Researcher: What surface does this 64-residue minibinder cover on its target, a heterokaryon incompatibility domain-containing protein from Aspergillus?
Target sequence: MNSRLTVLIYRAETDEPCHWAIWIKDANAKSIVLQVGLNKDGYCVEEPIFRDPLLSKRIKHAVYCGTIPSGEQDLALSIIQNYPVNNESATWNCQAWIMEVLEGMEQTGLLHIAPGSRTTLGSMRQKV
Starting binder: QLLSGLAFTIGVKDPPKFTKAFKKIAKKFKLKPNDGVLYLEDITEEELDKFFEELAEEYERLRQ

Co-folded model of the target and the binder:
């Protein structure tokens, strides 16, 4: 069964850029949320969250980004969880991580990207 | 449970066949798309899952 990939955009509590996360789901499975967080050591990829993200009242937007082909979900999760973070750039953030992950997954065939989704996400990007 | 205050964005304009399919399926689920955006004021989580399943199937068909 194909999985769908959606980018979640959370309301910011400050003037900082909105937090973005990856939401993966198929019709018969629980949701998986993948994201980077910022701690004292810099950005790191957080442990997957196995919870329906739509229970959060902090989600501002959701952008449908396409489909992970049947049988590829475990590989896709591994690729996302091991995708590089960039703690050497002052302007790199969670939004950059998501754009880079989506690009990499599309190029490897792990994501059949929804047309226009990258343009839509790009228009929502917030610079540091 | 009903979803509220969330906007889903599906690609707009490019390519037009996908925008057309999105609008058609959104109307089938009685959703009001606005330039590729859905407002989730009147849909259950189960209905939303079915909507995305149908959209994904149509997207795969159009991709061929």
């Amino acid at each position: 069964m194909n999985s769908r990939l959606t980018v979640l955009i959370y309301r910011a509590e400050t003037d900082e850029p909105c937090h973005w996360a990856i939401w993966i789901k198929d019709a018969n499975a629980k949701s998986i949320v993948l994201q980077v967080g910022l701690n004292k050591d810099g950005y790191c990829v957080e442990e997957p969250i196995f919870r329906d993200p739509l229970l959060s009242k902090r989600i501002k937007h959701a952008v449908y980004c396409g489909t992970i082909p049947s049988g590829e979900q475990d590989l896709a999760l591994s690729i996302i969880q091991n995708y590089p973070v960039n703690n050497e750039s002052a302007t790199w953030n969670c939004q950059a991580w998501i754009m880079e992950v989506l690009e990499g997954m599309e190029q490897t065939g792990l994501l059949h990207i929804a047309p226009g989704s990258r343009t839509t996400l790009g228009s929502m990007r917030q610079k540091v | 449970q009903l979803l509220s205050g969330l906007a889903f964005t599906i690609g707009v304009k490019d390519p037009p066949k996908f925008t057309k399919a999105f609008k058609k399926i959104a109307k089938k689920f009685k959703l009001k798309p606005n330039d590729g955006v859905l407002y989730l004021e009147d849909i259950t989580e189960e209905e939303l899952d079915k909507f995305f399943e149908e959209l994904a199937e149509e997207y795969e068909r159009l991709r061929q």

Modeller: It covers an exposed strand and its surroundings. The binder's first strand pairs with target Ala62 and Tyr64, while its second helix runs from target Arg4, Lys25 and Asp52 to the loop bearing His112 and Pro115. All structures and binding effects here are computed, not measured.

Researcher: Leu3, in the binder's first strand, rests against target Leu54. Does leucine 3 to methionine outperform the starting design?

Modeller: No, it is predicted to underperform badly. No reliable binding arrangement emerges, and the contacts don't explain why so mild a substitution costs so much.

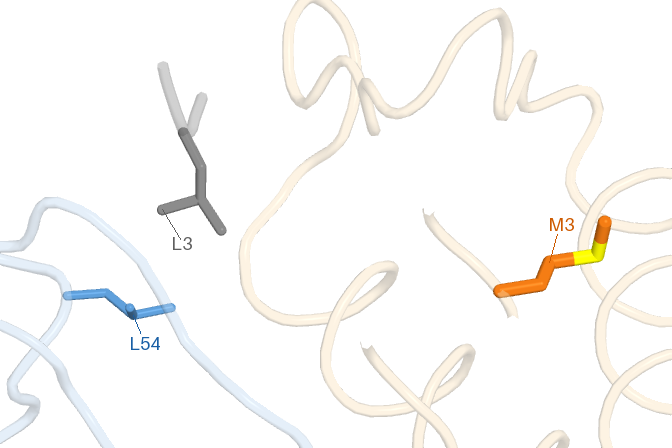
Leucine 3 to methionine, overlaid on the earlier pose beside target Leu54, with the old side chain gray, the new orange and target residues blue. The close-ups each come from a single predicted structure, whose polar contacts are dashed; the discussion ignores those that don't recur across predictions.

Researcher: Now combine leucine 3 to methionine, threonine 9 to leucine, aspartate 14 to asparagine and leucine 40 to valine. Binder Thr9 pairs with the target strand and touches its Val63 and Thr120, Asp14 grazes target Pro115 and Gly116, and Leu40 has no stable contact. What happens to binding?

Modeller: Predicted binding improves, making this the best design so far. Leu9 keeps the pairing and adds target His61 and Met124, Asn14 hydrogen-bonds to the target's Gly116 backbone, and Met3 meets target Leu54. Leucine plausibly fills a greasy patch better, though no substitution can take sole credit.

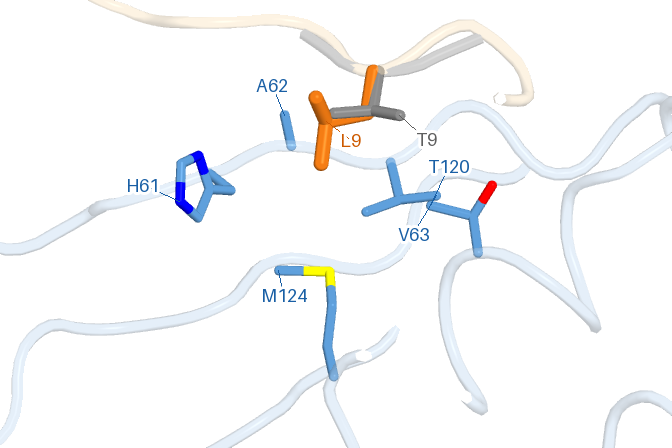
Threonine 9 to leucine among target His61, Ala62, Val63, Thr120 and Met124.

Researcher: Glu47, in the binder's second helix, makes no lasting target contact. Would skipping glutamate 47 to glutamine mean missing a better binder?

Modeller: No, predicted binding declines. Gln47 makes none either, yet binder Leu9 loses its backbone bonds to the target strand. The effect seems indirect.

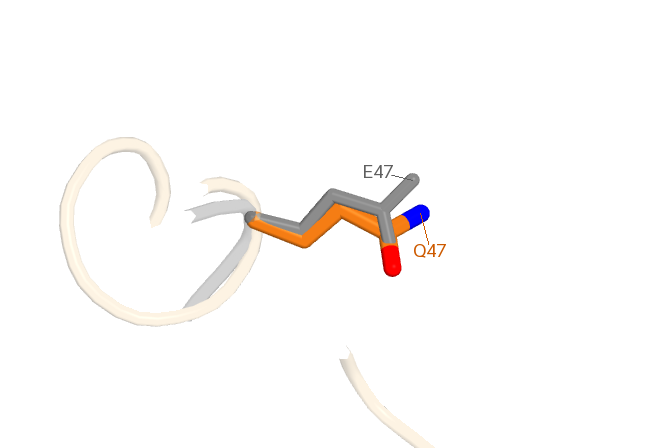
Glutamate 47 to glutamine, with the old binder overlaid on the new pose and no target residue nearby.

Researcher: Binder Leu2 touches target Leu54, Gly11 skims target Pro115, Gly116 and Thr120, and Leu48 brushes target Arg4. Is leucine 2 to glycine, with glycine 11 to tyrosine and leucine 48 to tryptophan, favourable or unfavourable?

Modeller: Strongly unfavourable in the prediction, with no dependable pose. The large rings may crowd the interface, but the causes can't be separated.

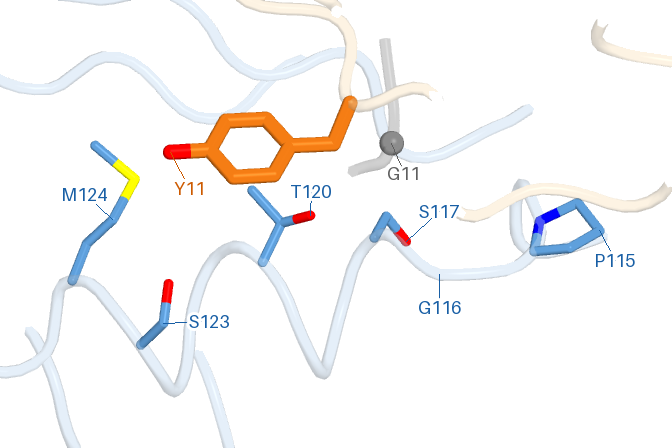
Glycine 11 to tyrosine near target Pro115, Gly116 and Thr120.

Researcher: Glu45, in the binder's second helix, forms a salt bridge with target Lys25 but lies near the like-charged Asp52. Would glutamate 45 to histidine bind less well than the best design so far?

Modeller: No, it is expected to bind better, and it is carried forward. His45 hydrogen-bonds to target Asp52. Replacing repulsion with a hydrogen bond probably outweighs the lost salt bridge.

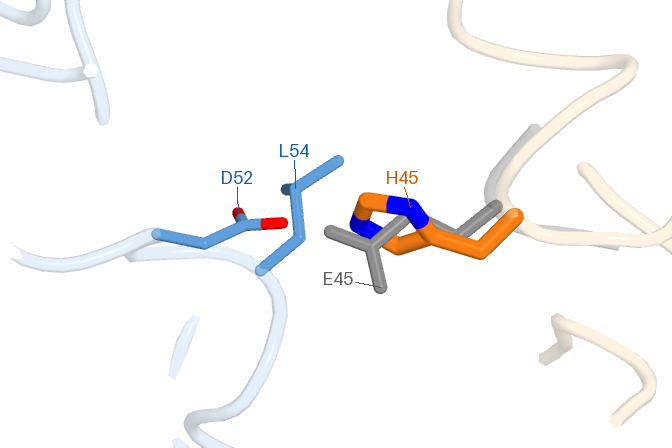
Glutamate 45 to histidine by target Asp52 and Leu54, with the old binder overlaid on the new pose.

Researcher: Pro15, in a binder loop, leans on target Pro115. Proline 15 to tyrosine: good idea or bad?

Modeller: Bad here; predicted binding drops sharply. Tyr15 still meets target Pro115, but the binder shifts and its Phe8 leaves target Tyr64. Perhaps the ring fits poorly among its present neighbours.

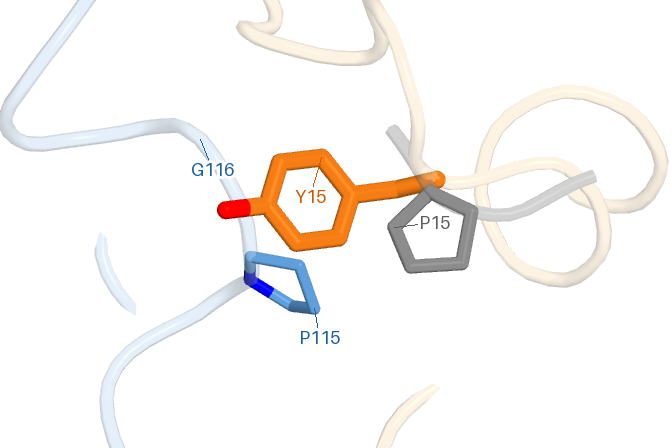
Proline 15 to tyrosine beside target Pro115 and Gly116.

Researcher: In the binder's second helix, Asp49 forms salt bridges with target Arg4 and Lys25, Ala56 touches target Arg4 and Tyr64, Glu57 grazes target Met1, and Arg63 hydrogen-bonds to target His112. Does combining aspartate 49 to glutamate, alanine 56 to lysine, glutamate 57 to glutamine and arginine 63 to asparagine outperform the best design so far?

Modeller: No, it falls far short in the prediction and finds no convincing pose. Lysine beside target Arg4 could bring repulsion, though any of the substitutions might contribute.

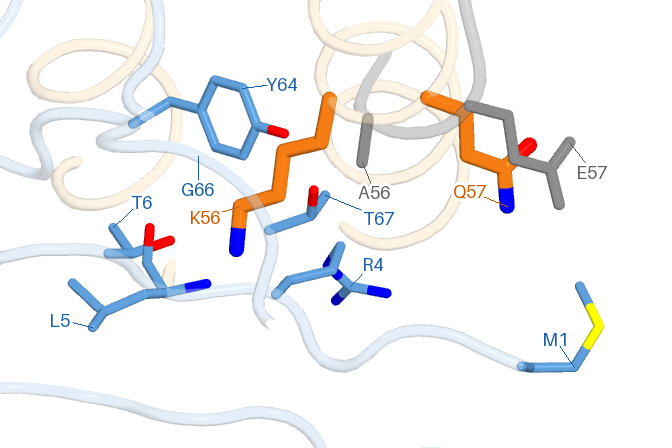
Alanine 56 to lysine and glutamate 57 to glutamine, overlaid on the earlier pose near target Met1, Arg4 and Tyr64.

Researcher: Thr19, in the binder's first helix, has no regular target contact. What does threonine 19 to valine do?

Modeller: Predicted binding deteriorates greatly. Val19 also stays clear, while binder Leu9 loses its backbone bond to target Ala62. No local contact accounts for that.

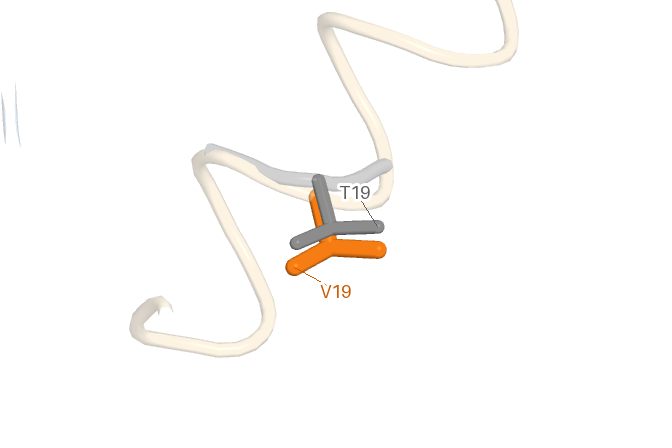
Threonine 19 to valine, with no target residue close enough to draw.

Researcher: Binder Leu6 touches target Ile59, His61 and Ala62, Gly11 skims the Pro115 loop, His45 bonds to target Asp52, and Glu60 to target Thr67 and His112. Suppose I drop the mutant with leucine 6 to tyrosine, glycine 11 to asparagine, histidine 45 to tryptophan and glutamate 60 to histidine. Am I missing a better binder?

Modeller: No, predicted binding is far poorer, without a trustworthy pose. Added bulk and disrupted hydrogen bonds are both plausible causes.

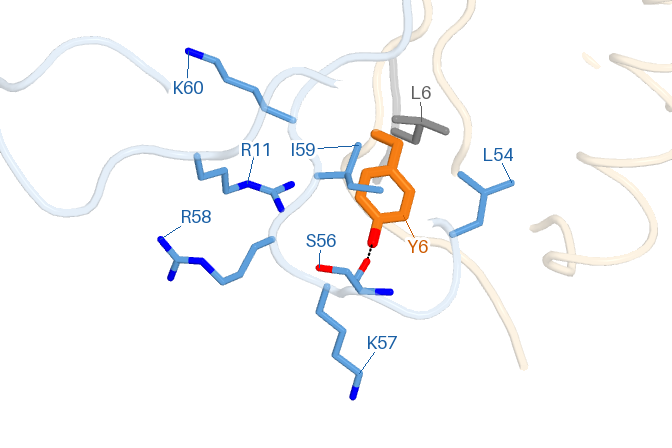
Leucine 6 to tyrosine near target Leu54, Ile59 and Lys60.

Researcher: Leu2, at the binder's tip, now has no consistent target contact. Is leucine 2 to lysine favourable or unfavourable?

Modeller: Very unfavourable, by prediction. The complex has no credible arrangement, which the contacts leave unexplained.

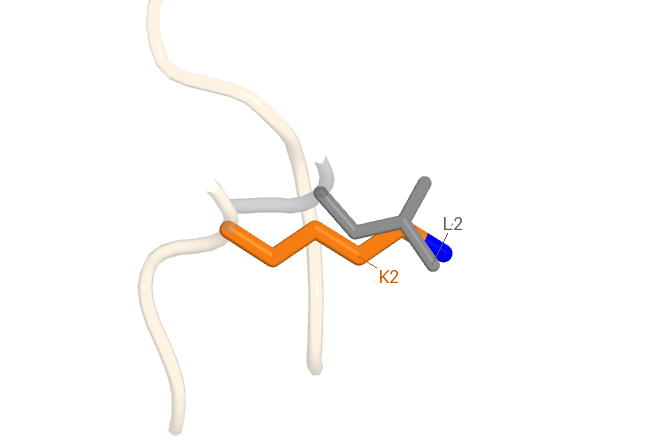
Leucine 2 to lysine, with no target residue nearby.

Researcher: Binder Phe8 lies against target Ala62 and Tyr64, Phe18 against target Pro115, and Glu57 brushes target Met1. Would phenylalanine 8 to glutamate, phenylalanine 18 to methionine and glutamate 57 to arginine together bind less well?

Modeller: Yes, far less well in the model. Met18 still meets target Pro115, but Glu8 and Arg57 hold nothing, and the binder shifts so that its Leu38 pairs with target Ala62. A charge probably suits Phe8's nonpolar site poorly, though that isn't isolated.

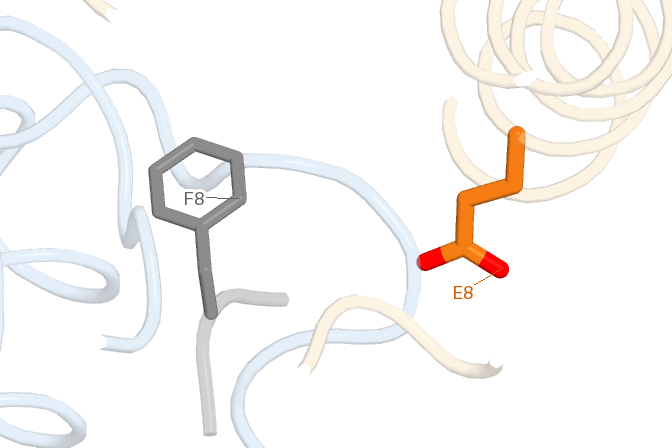
Phenylalanine 8 to glutamate, with the old binder overlaid on the new pose and no target residue nearby.

Researcher: At that same site against target Ala62 and Tyr64, is phenylalanine 8 to tryptophan alone a good idea?

Modeller: No, computed affinity falls steeply. Trp8 touches target Val63 instead, and binder Ala7 loses a backbone bond to target Lys60. The larger ring may not fit where phenylalanine sits.

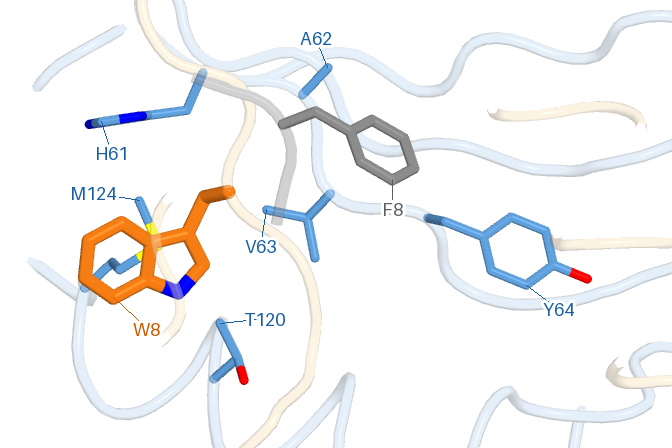
Phenylalanine 8 to tryptophan beside target Ala62, Val63 and Tyr64.

Researcher: Binder Pro15 and Phe18 both touch target Pro115, while Pro33, in the second strand, has no stable contact. Does proline 15 to tyrosine, with phenylalanine 18 to histidine and proline 33 to valine, outperform the best design so far?

Modeller: Yes, it is predicted to, and takes its place. Tyr15 covers target Pro115 and Gly116, His18 keeps Pro115, and binder Phe8 gains target Trp23. Since Tyr15 alone fares badly, its companions matter; the smaller His18 may make room for it.

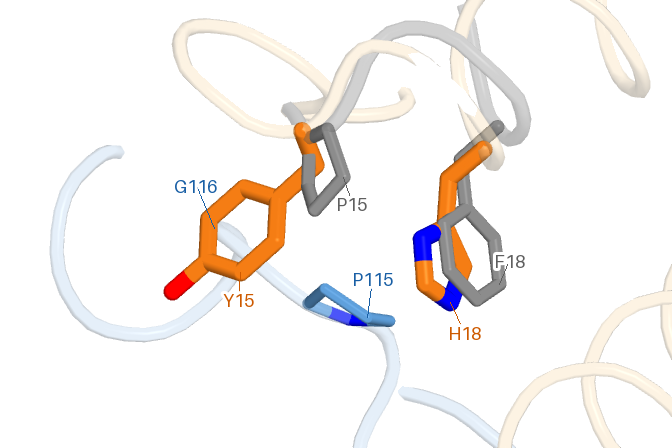
Proline 15 to tyrosine and phenylalanine 18 to histidine beside target Pro115 and Gly116.

Researcher: Tyr59, in the binder's second helix, sits against target Tyr64, Ala114 and Pro115. What happens with tyrosine 59 to phenylalanine?

Modeller: Predicted binding improves, so this becomes the best design so far. Phe59 keeps those contacts, and binder Arg63 gains a hydrogen bond to the target's Ile113 backbone. This largely nonpolar spot probably prefers a ring with no hydroxyl to bury.

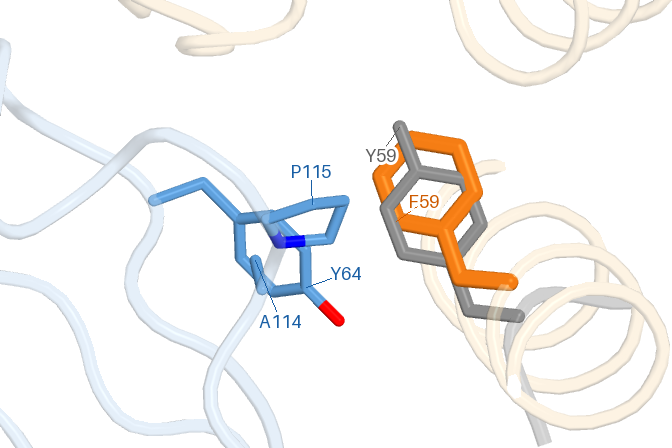
Tyrosine 59 to phenylalanine among target Tyr64, Ala114 and Pro115.

Researcher: Binder Phe8 now touches target Thr6, Trp23 and Ala62. Would leaving out phenylalanine 8 to leucine cost me a better binder?

Modeller: No, expected binding declines steeply. Leu8 touches target Ala62 and Tyr64 but misses Thr6 and Trp23. With tryptophan also faring poorly, both size and shape seem to matter.

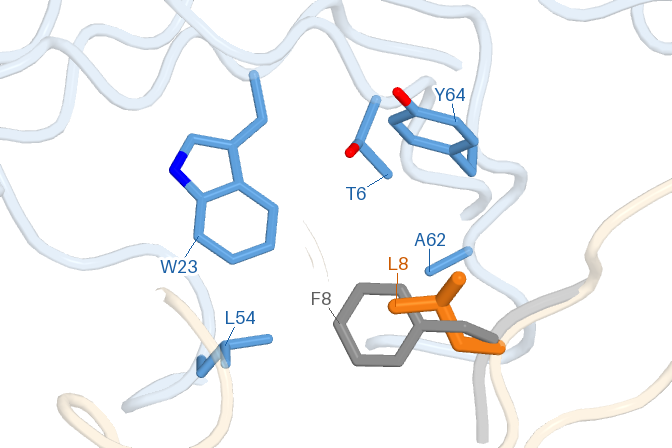
Phenylalanine 8 to leucine near target Thr6, Trp23, Ala62 and Tyr64.

Researcher: Binder Glu53 grazes target Met1, Leu55 rests on target Tyr64, and Ala56 skims Tyr64 and Thr67. Is glutamate 53 to tyrosine, with leucine 55 to glutamine and alanine 56 to serine, favourable or unfavourable?

Modeller: Heavily unfavourable, as modelled. Tyr53 reaches target Met1, Gln55 and Ser56 touch target Tyr64, but binder Phe8 loses target Thr6 and Trp23. Polar side chains may be poor cover for the Tyr64 ring.

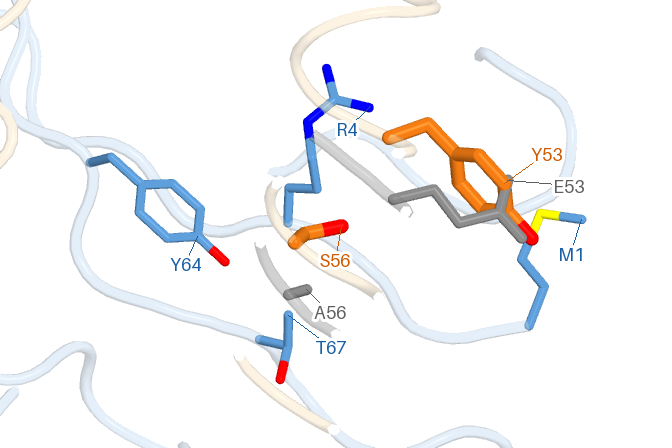
Alanine 56 to serine and glutamate 53 to tyrosine near target Met1, Arg4, Tyr64 and Thr67.

Researcher: Ala7, in the binder's first strand, only brushes target Ala62. Would alanine 7 to tyrosine bind less well?

Modeller: No, about as well by prediction, so it isn't adopted. Tyr7 hydrogen-bonds to target His61 and the Lys60 backbone, while binder His45 loses target Asp52. Gains and losses may cancel.

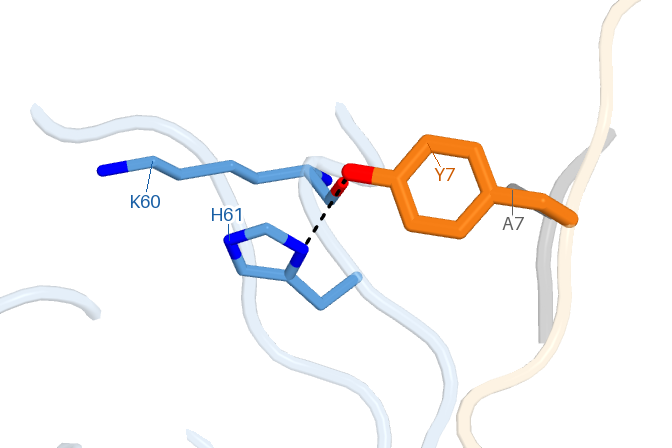
Alanine 7 to tyrosine beside target Lys60 and His61.

Researcher: Binder Gly11 skims the target's Pro115 loop and Thr120, Tyr15 covers Pro115 and Gly116, and His18 touches Pro115. Glycine 11 to serine, tyrosine 15 to aspartate and histidine 18 to phenylalanine: good or bad together?

Modeller: Bad; predicted binding drops a long way. Ser11 hydrogen-bonds to target Thr120 and Phe18 keeps Pro115, but Asp15 disengages. Uncovering that loop may outweigh the new bond.

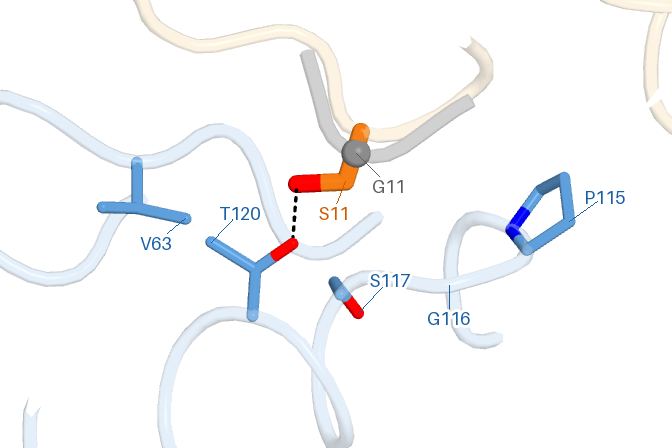
Glycine 11 to serine near target Pro115, Gly116 and Thr120.

Researcher: Binder Leu9 pairs with the target strand and touches its His61, Val63 and Met124; Glu53 grazes target Met1, and Ala56 target Tyr64 and Thr67. Does leucine 9 to methionine, with glutamate 53 to glycine and alanine 56 to isoleucine, outperform the best design so far?

Modeller: No, it is predicted to underperform. Met9 keeps leucine's contacts and Ile56 meets target Thr67, but binder Phe59 leaves target Ala114 and Pro115. Glycine may loosen the helix, or isoleucine displace it.

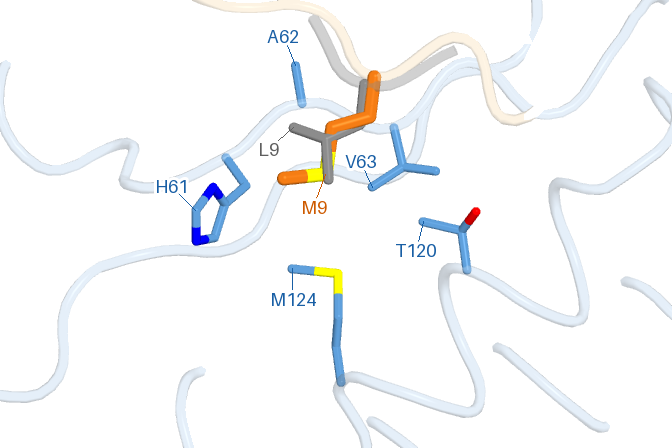
Leucine 9 to methionine among target His61, Val63 and Met124.

Researcher: Which design is best overall?

Modeller: The one completed by Phe59, also carrying Met3, Leu9, Asn14, Tyr15, His18, Val33, Val40 and His45. It is predicted to bind far better than the start, with a confidently modelled interface.
Final binder: QLMSGLAFLIGVKNYPKHTKAFKKIAKKFKLKVNDGVLYVEDITHEELDKFFEELAEEFERLRQ

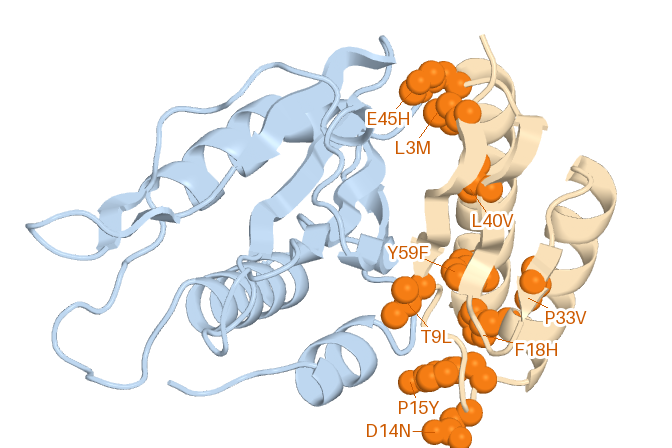
The whole final complex, with the target pale blue, the binder pale orange and substituted side chains as orange spheres.

Researcher: What does this target want from a binder?

Modeller: The predictions favour a strand paired with target Ala62 and Tyr64, with phenylalanine at binder position 8 reaching target Trp23 and leucine at 9 against target Val63 and Met124. Binder Phe52, Leu55 and Phe59 give target Tyr64 nonpolar cover, while Phe59 and the Tyr15 and His18 pair surround target Pro115. At the polar edges, the favoured design sets Asp49 against target Arg4 and Lys25, histidine at 45 against target Asp52, and Glu60 and Arg63 against target His112.

They disfavour resizing Phe8, placing an acid beside target Asp52 and introducing Tyr15 alone. Every mutant replacing binder Gly11 also fares poorly, though always with other substitutions. Even positions without steady target contact, such as binder 2, 19 and 47, can't be assumed free to change.